# Designing a Minibinder for DNA Polymerase III Subunit Beta

How can a small protein grip a mostly helical surface where oily side chains lie among charged ones? Burying the first is favorable, but burying the second without partners is costly. That is the problem posed by our target, DNA polymerase III subunit beta from Gammaproteobacteria, possibly represented by just one domain.

Target sequence: MNSSLSVNDLSSFFAARQHVLAALLFGSFATGRANMQSDLDIAVIPDNPLSANQTMALVRDLAMQFGRPVDVIDLAVQHGPVASEALTRGRLVYCADPVAYAERLRRMVYDQEDFVSVLRKADQMVIQRWLKTS

Starting minibinder, 91 residues: MPARPYRFSLYRRLSDDEAEPIIPPIEGEEALQITDEAELRRLVEAFARVFLERPGDFLLVYPADDPGADDPVYRVRRRDDGTFEIRYRPQ

Computed backbone of the complex, before any changes:
């Protein structure tokens, strides 16, 4: 049985749901480590925080369509390590509102008060080339 | 169409020779998986609008699956008048 997940099927699933502005696949499916026992880890950016009924409906409908247990994380209200993992290592599978997606990412970064700002030497060489050609 | 990974790198210009990241390093890979060029362009424009807040701020977008690439697919710079200069290199 194919353990691969169809990104197009996920995108179509969320395109039918106008209250979802963006959706990310994360966890084992995003890293290519998924098997037939893996849960489907989904993060959504909704237009408003999901109600319990909306969350349960997403979990049920995804589980029925994709044939496996599903976790849904609502990025309108979720913070901390799980939200950070979804936003930084997740795969964007649906995006109706790219500004909403970028703003959520910015919020996550700015909520981390202990920033380390580093410019790696390889990055510095690339940056200097583009600074001079601008 | 398979998704392709892209690295979005956002910088604040400090001088003619110096810039610093607008987004600090985050653990793990920073590549975004994007399925087509229209989706990529929309994300480039959104990231520019959200992150490039000062004149001279810039965004570089590279395909993350080609570490030997010398040139970005997108280069975006915020001008003094608040508009964006967007340069695209066809893949």
């Amino acid at each position: 049985m194919n353990s691969s997940l169809s990104v197009n099927d996920l995108s179509s699933f969320f395109a039918a749901r106008q209250h979802v502005l963006a959706a990310l696949l994360f966890g084992s499916f995003a890293t290519g480590r998924a098997n037939m026992q893996s849960d489907l880890d989904i993060a959504v950016i909704p237009d408003n925080p999901l109600s319990a009924n909306q969350t349960m409906a997403l979990v049920r409908d995804l589980a029925m369509q994709f044939g496996r247990p599903v976790d849904v994380i609502d990025l309108a209200v979720q913070h901390g390590p799980v939200a950070s993992e979804a936003l930084t290592r997740g795969r964007l599978v649906y995006c109706a509102d790219p500004v909403a997606y970028a703003e959520r990412l910015r919020r996550m970064v700015y909520d981390q008060e202990d920033f380390v700002s580093v410019l790696r030497k390889a990055d510095q060489m690339v940056i200097q080339r583009w600074l001079k050609t601008s | 169409m398979p998704a392709r990974p892209y690295r979005f790198s956002l910088y604040r210009r400090l001088s003619d020779d110096e810039a610093e990241p607008i987004i600090p390093p985050i653990e793990g890979e920073e590549a975004l998986q994007i399925t087509d060029e229209a989706e990529l362009r929309r994300l480039v424009e959104a990231f520019a609008r959200v992150f490039l807040e000062r004149p001279g701020d810039f965004l570089l977008v590279y395909p993350a699956d080609d570490p030997g690439a010398d040139d970005p697919v997108y280069r975006v710079r915020r001008r003094d008048d608040g508009t964006f200069e967007i340069r695209y290199r066809p893949q």

Every structure here is computed, and so is every judgment that binding rises, falls or holds. Each step mutates the working design, the best so far, and only improvements carry forward. Residues belong to the binder unless marked as the target's.

## 1. I26M + E53K

Would the binder bind better or worse after I26M + E53K?

Result: Far worse, by prediction, with no reliable pose. Loop residue I26 only grazes target T88, but E53 forms a salt bridge with target R106. Lysine would put positive against positive, a plausible cause.

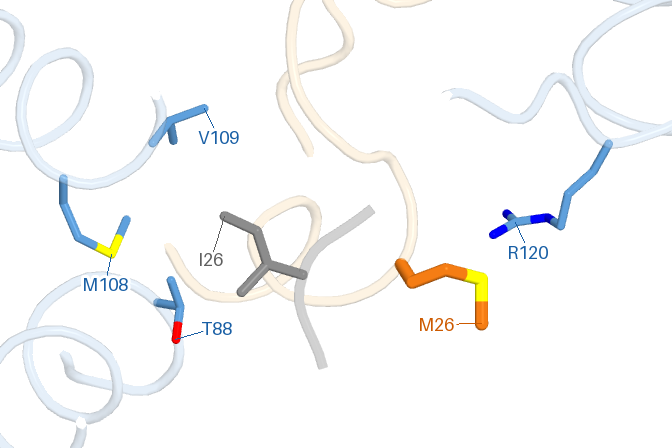
I26M overlaid on the earlier pose near target T88, M108 and V109, with the old side chain gray, the new orange and target residues blue. The close-ups each come from a single predicted structure, whose polar contacts are dashed; a bond that most other predictions lack is treated as absent in the text.

## 2. I23P + E27R

Should we consider I23P + E27R a downgrade?

Result: No, a predicted upgrade, and our new working design. Proline keeps this loop's contact with target V109 and adds target F115, perhaps stiffening the backbone too. R27 lands near the like-charged target R120, so the packing is the easier explanation.

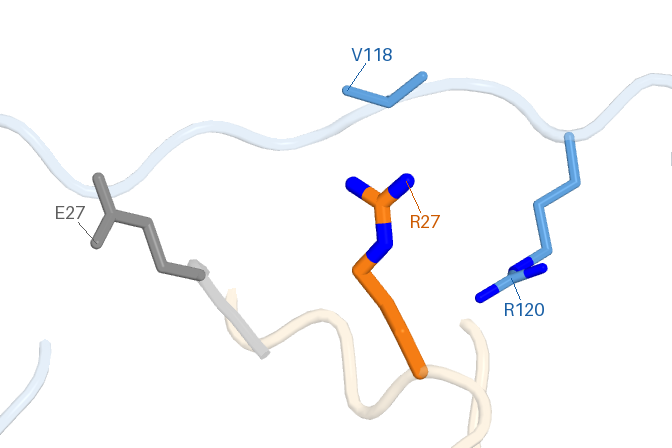
E27R near target V118 and R120, with the old binder overlaid on the new pose.

## 3. P25S + E53G + L60M

Does P25S + E53G + L60M leave binding better or worse?

Result: Much worse, as modelled. Serine gives up proline's contact with target F115, glycine removes the salt bridge to target R106, and strand residue 60 trades target D123 and V126 for W130. Any of these could contribute.

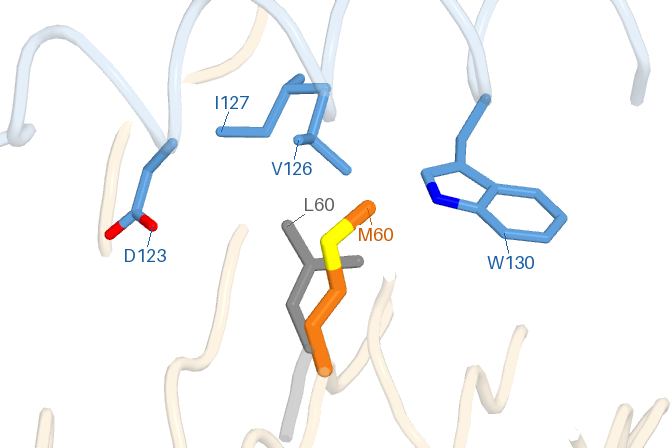
L60M with target D123, V126, I127 and W130.

## 4. R13L + E30T + R87H

Would R13L + E30T + R87H help or hurt?

Result: Predicted binding improves, and all three carry forward. On the first strand, leucine loses arginine's hydrogen bond but still meets target L131, an oily match. H87 settles against target W130, while T30 makes no lasting contact. Y11 also gains a hydrogen bond to target R120's backbone. The credit cannot be divided.

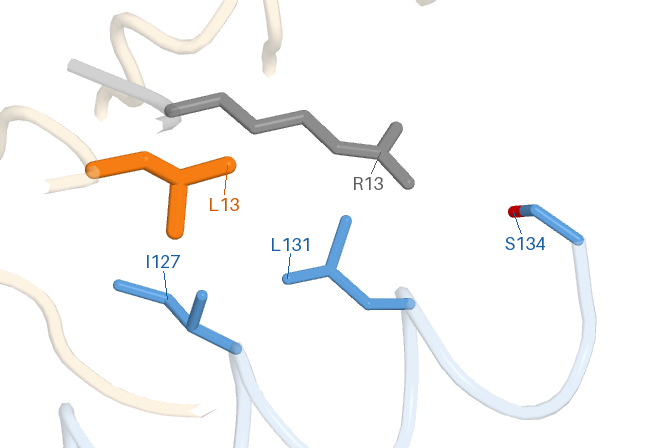
R13L with target I127, L131 and S134.

## 5. L13F + E53Q

Is L13F + E53Q a step down from the working design?

Result: Yes, a computed downgrade. Phenylalanine still touches target L131, but neutral glutamine loses the salt bridge to target R106. The missing charge is the likelier cause.

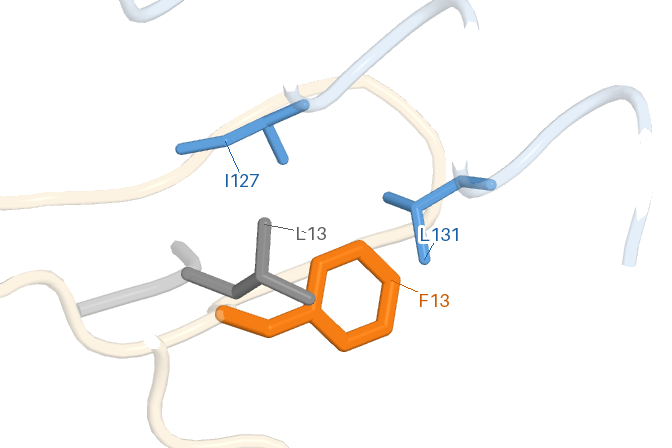
L13F beside target I127 and L131.

## 6. A19R + I22K

Does A19R + I22K strengthen or weaken binding?

Result: It weakens predicted binding. A19 brushes target L119 and I127, and I22 brushes target S117; neither long, charged replacement finds a partner. Hydrogen bonds from Y11 and D17 also vanish, suggesting a disturbance beyond the mutated sites.

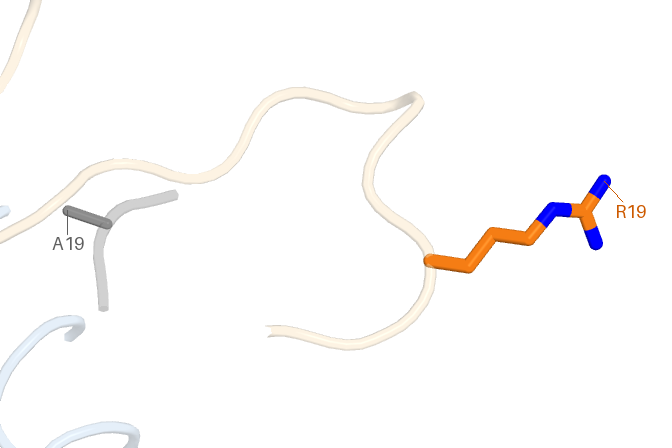
A19R, with the old binder overlaid on the new pose and no target residue close enough to draw.

## 7. L32R + R49Q

Would the binder fare better or worse with L32R + R49Q?

Result: Worse, the prediction says. Strand residue 32 goes from grazing target L92 to skimming several residues without a firm hold, and helix residue 49 stays marginal at target V99. The same Y11 and D17 bonds disappear, which the local contacts do not explain.

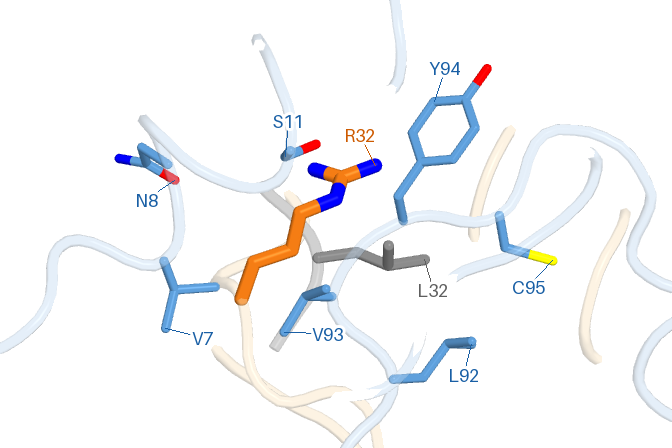
L32R near target V7, N8, S11, L92 and V93.

## 8. I22V + R77E

Should I22V + R77E count as a downgrade?

Result: Yes, a large predicted one. Strand residue R77 lies against target W130 and hydrogen-bonds to target S134; glutamate does neither. A long, positive side chain probably suits that aromatic ring better. V22 loses only a faint contact with target S117.

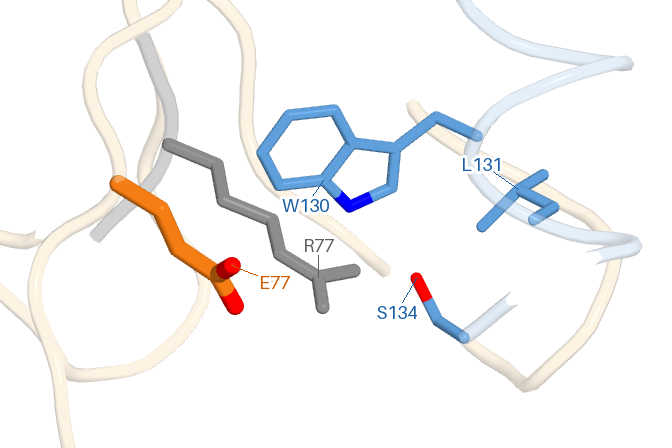
R77E with target W130, L131 and S134.

## 9. E29M + F47Q

Where does E29M + F47Q leave binding?

Result: Far weaker, as computed. From the helix, F47 presses on target Y101, A102 and L105, which polar glutamine scarcely reaches. M29 gains contact with target L92, but that apparently cannot replace the ring on this hydrophobic patch.

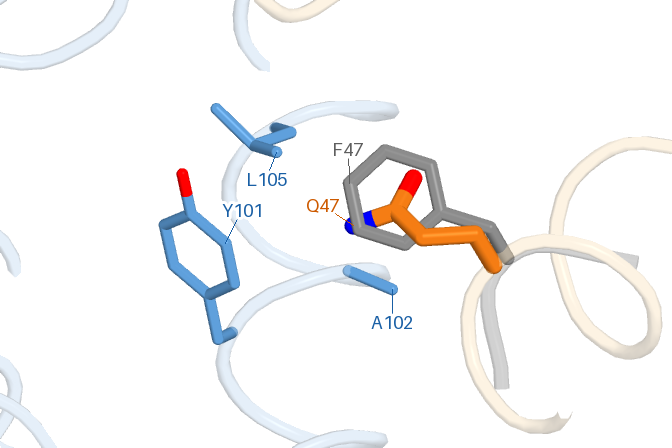
F47Q facing target Y101, A102 and L105.

## 10. Y11Q + I26L + F51D

Would binding be better or worse after Y11Q + I26L + F51D?

Result: Far worse in prediction, and no dependable pose emerges. In the working design, Y11 combines hydrogen bonds with packing on target L119 and I127, while I26 and F51 both touch target L105. Losing two rings, one to a charge, seems more damaging than exchanging isoleucine for leucine.

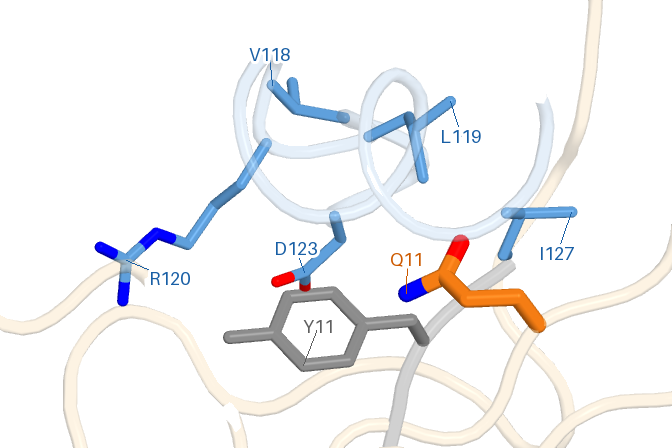
Y11Q with target L119, R120, D123 and I127.

## 11. L13R + E29I + L60A

Is L13R + E29I + L60A a downgrade?

Result: Yes, a modelled downgrade. R13 still meets target L131, and I29 gains target Y101. But alanine barely reaches target V126, where L60 covered D123, V126 and I127. The pose shifts, possibly because that support is gone.

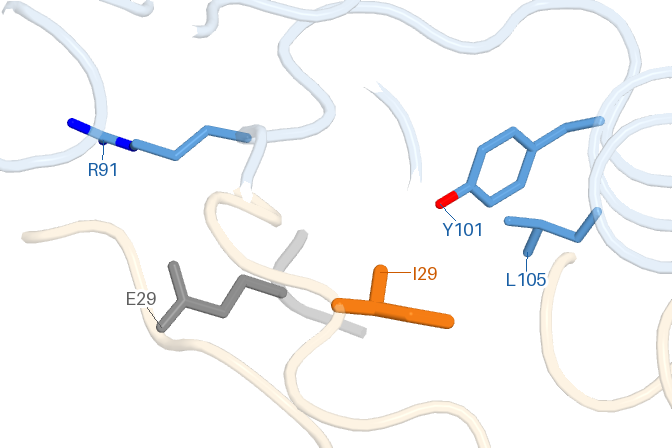
E29I near target R91, Y101 and L105.

## 12. P21A + E29D + A46V

Does P21A + E29D + A46V leave the binder better or worse off?

Result: Much worse, by computation. Residue 21 still touches target S117, V118 and L119, residue 46 keeps target P98 and V99, and D29 gains target R89. Although V50 loses target E103, the contacts hardly explain so large a drop.

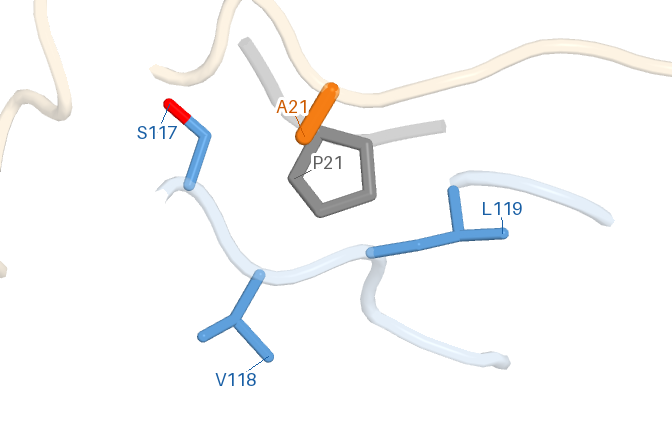
P21A against target S117, V118 and L119.

## 13. R7Y + A31F + L60Y

Would R7Y + A31F + L60Y raise or lower affinity?

Result: It lowers predicted affinity. Y7 loses arginine's contact with target R120, and F31 only brushes target G90. Y60 hydrogen-bonds to the backbone of target V126 and W130, but the pose moves, and Y11 and L13 lose hydrophobic partners. New bonds may not repay displaced packing.

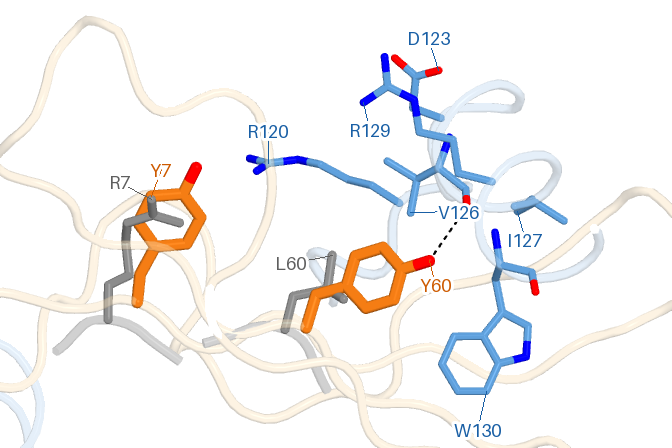
L60Y and R7Y with target R120, D123, V126, I127 and W130.

## 14. R49W + V50R + E85V

Should we call R49W + V50R + E85V a step backward?

Result: Yes, a large one in prediction, without a trustworthy pose. R49 is peripheral, but V50 nestles against target A102, E103 and R106, where arginine may crowd and repel. Valine also cannot make E85's hydrogen bond to target W130.

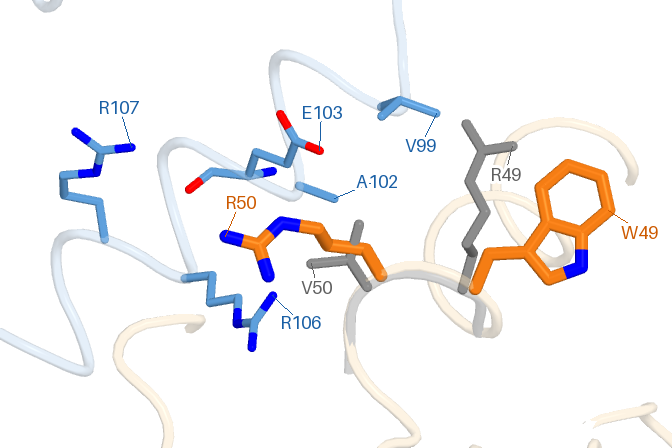
V50R and R49W overlaid on the earlier pose near target V99, A102, E103 and R106.

## 15. I26L + E53D

Would I26L + E53D tighten or loosen the binder's grip?

Result: Neither; predicted binding looks about equal, so the working design stays. Leucine touches target L105 more lightly, while aspartate preserves the salt bridge to target R106. Alongside steps 1, 3 and 5, this suggests that charge matters more than length at 53.

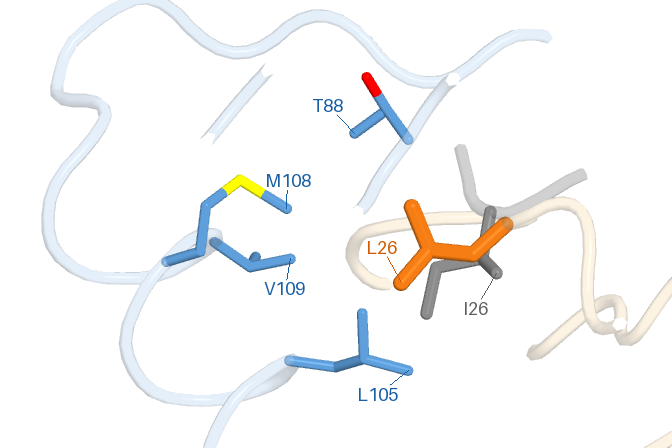
I26L near target T88, L105, M108 and V109.

## 16. R7E + R49F + V50R

Would the binder bind better or worse with R7E + R49F + V50R?

Result: Far worse, as modelled. E7 forms a salt bridge with target R120, and R50 another with target E103, while F49 finds no stable partner. Yet R50 also approaches target R106, the pose shifts, and A46 leaves target P98. As in step 14, arginine may fit valine's place poorly.

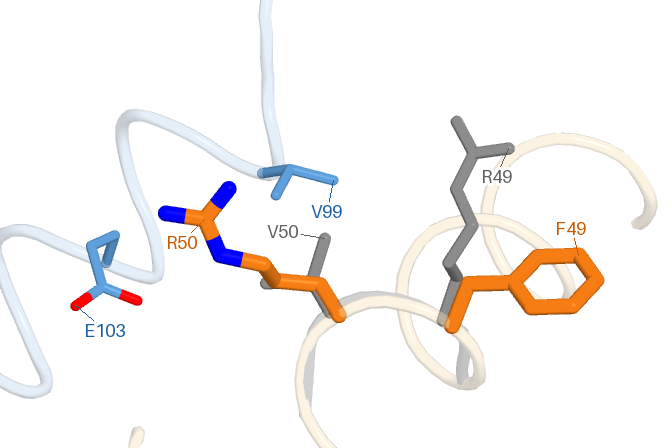
V50R and R49F near target V99 and E103, with the old binder overlaid on the new pose.

## 17. Y62K + P72F

Is Y62K + P72F a downgrade from the working design?

Result: Yes, by prediction. Strand residue Y62 both rests on and hydrogen-bonds to target D123; lysine, despite its complementary charge, makes no lasting contact. F72 keeps proline's contact with target V126, so losing tyrosine seems the likelier cause.

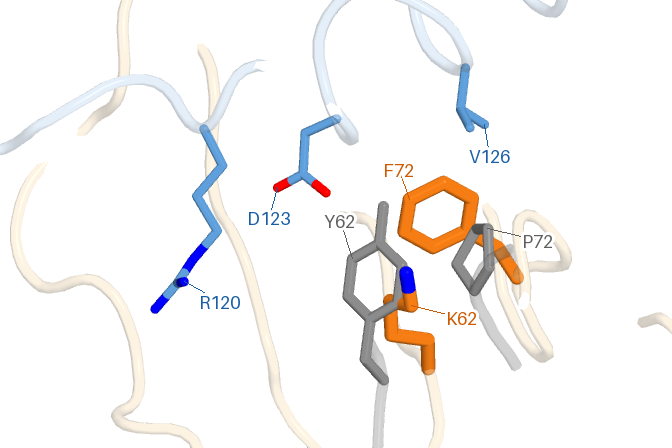
Y62K and P72F with target R120, D123 and V126.

## 18. P24G + I26F

Does P24G + I26F leave binding better or worse?

Result: Better, as computed, and both mutations are kept. Glycine loosens its hold on target V109, but P25 takes up that contact and R27 gains target F115. F26 offers target L105 a broader hydrophobic face. Perhaps added flexibility lets the loop reseat, though neither mutation is tested alone.

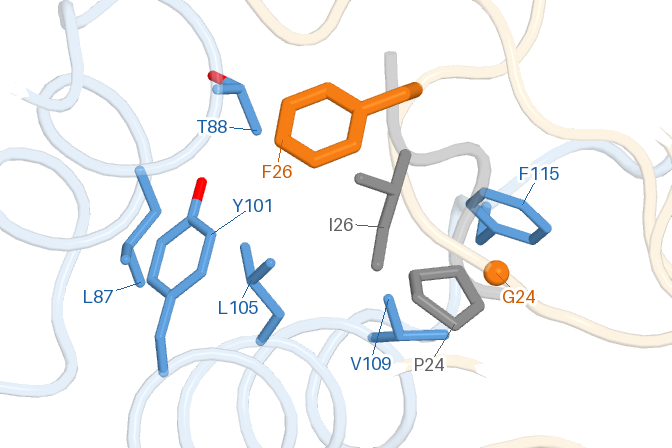
I26F and P24G with target Y101, L105, V109 and F115.

## 19. A19V + P21T + F51L

Would A19V + P21T + F51L improve or impair binding?

Result: It sharply impairs predicted binding. V19 keeps target I127 but loses a backbone hydrogen bond to target Q124. T21 bonds to target S117's backbone yet packs only on L119. L51 retains target R106 but loses L105. Reduced hydrophobic coverage is a plausible cause.

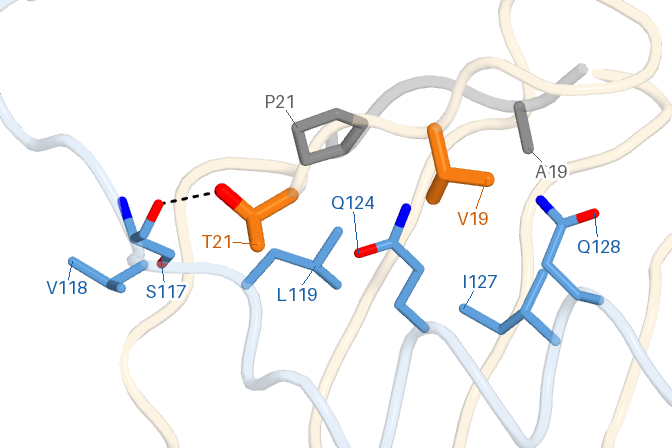
P21T and A19V with target S117, V118, L119, Q124 and I127.

## What the target wants

The best design comes from step 18 and carries R13L + I23P + P24G + I26F + E27R + E30T + R87H. It is predicted to bind far better than the start, with a confidently modelled interface.

Final sequence: MPARPYRFSLYRLLSDDEAEPIPGPFRGETALQITDEAELRRLVEAFARVFLERPGDFLLVYPADDPGADDPVYRVRRRDDGTFEIHYRPQ

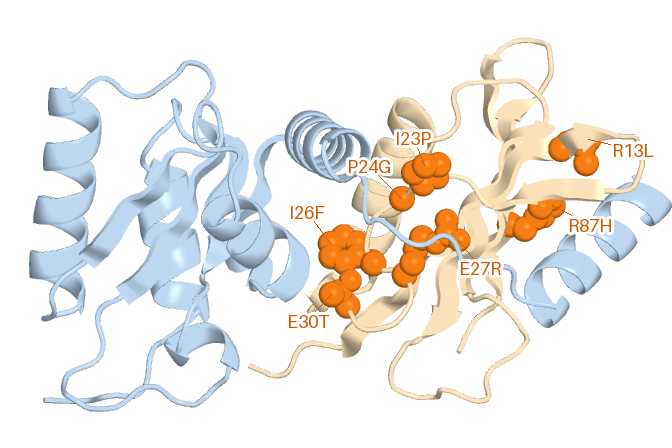
The whole final complex, with the target pale blue, the binder pale orange and side chains that differ from the start as orange spheres.

Since mutations always come in groups, the lessons for single positions are inferences. The predictions favor aromatic F26, F47 and F51 around target L105, with compact A46 and V50 along the same target helix. Beside them, position 53 wants an acid, glutamate or aspartate, facing target R106.

On the other side of the site, they favor P21 against target S117 to L119, leucine at 13 on target L131, and leucine at 60 on target V126 and I127. Tyrosines at 11 and 62 both pack and hydrogen-bond at target D123, while R77, E85 and H87 surround target W130.

The predictions argue against replacing the rings at 11, 47, 51 and 62 with polar side chains, removing the charge at 53, reversing it at 77, or putting arginine at 50. Above all, they warn against trading established packing for a new salt bridge or hydrogen bond.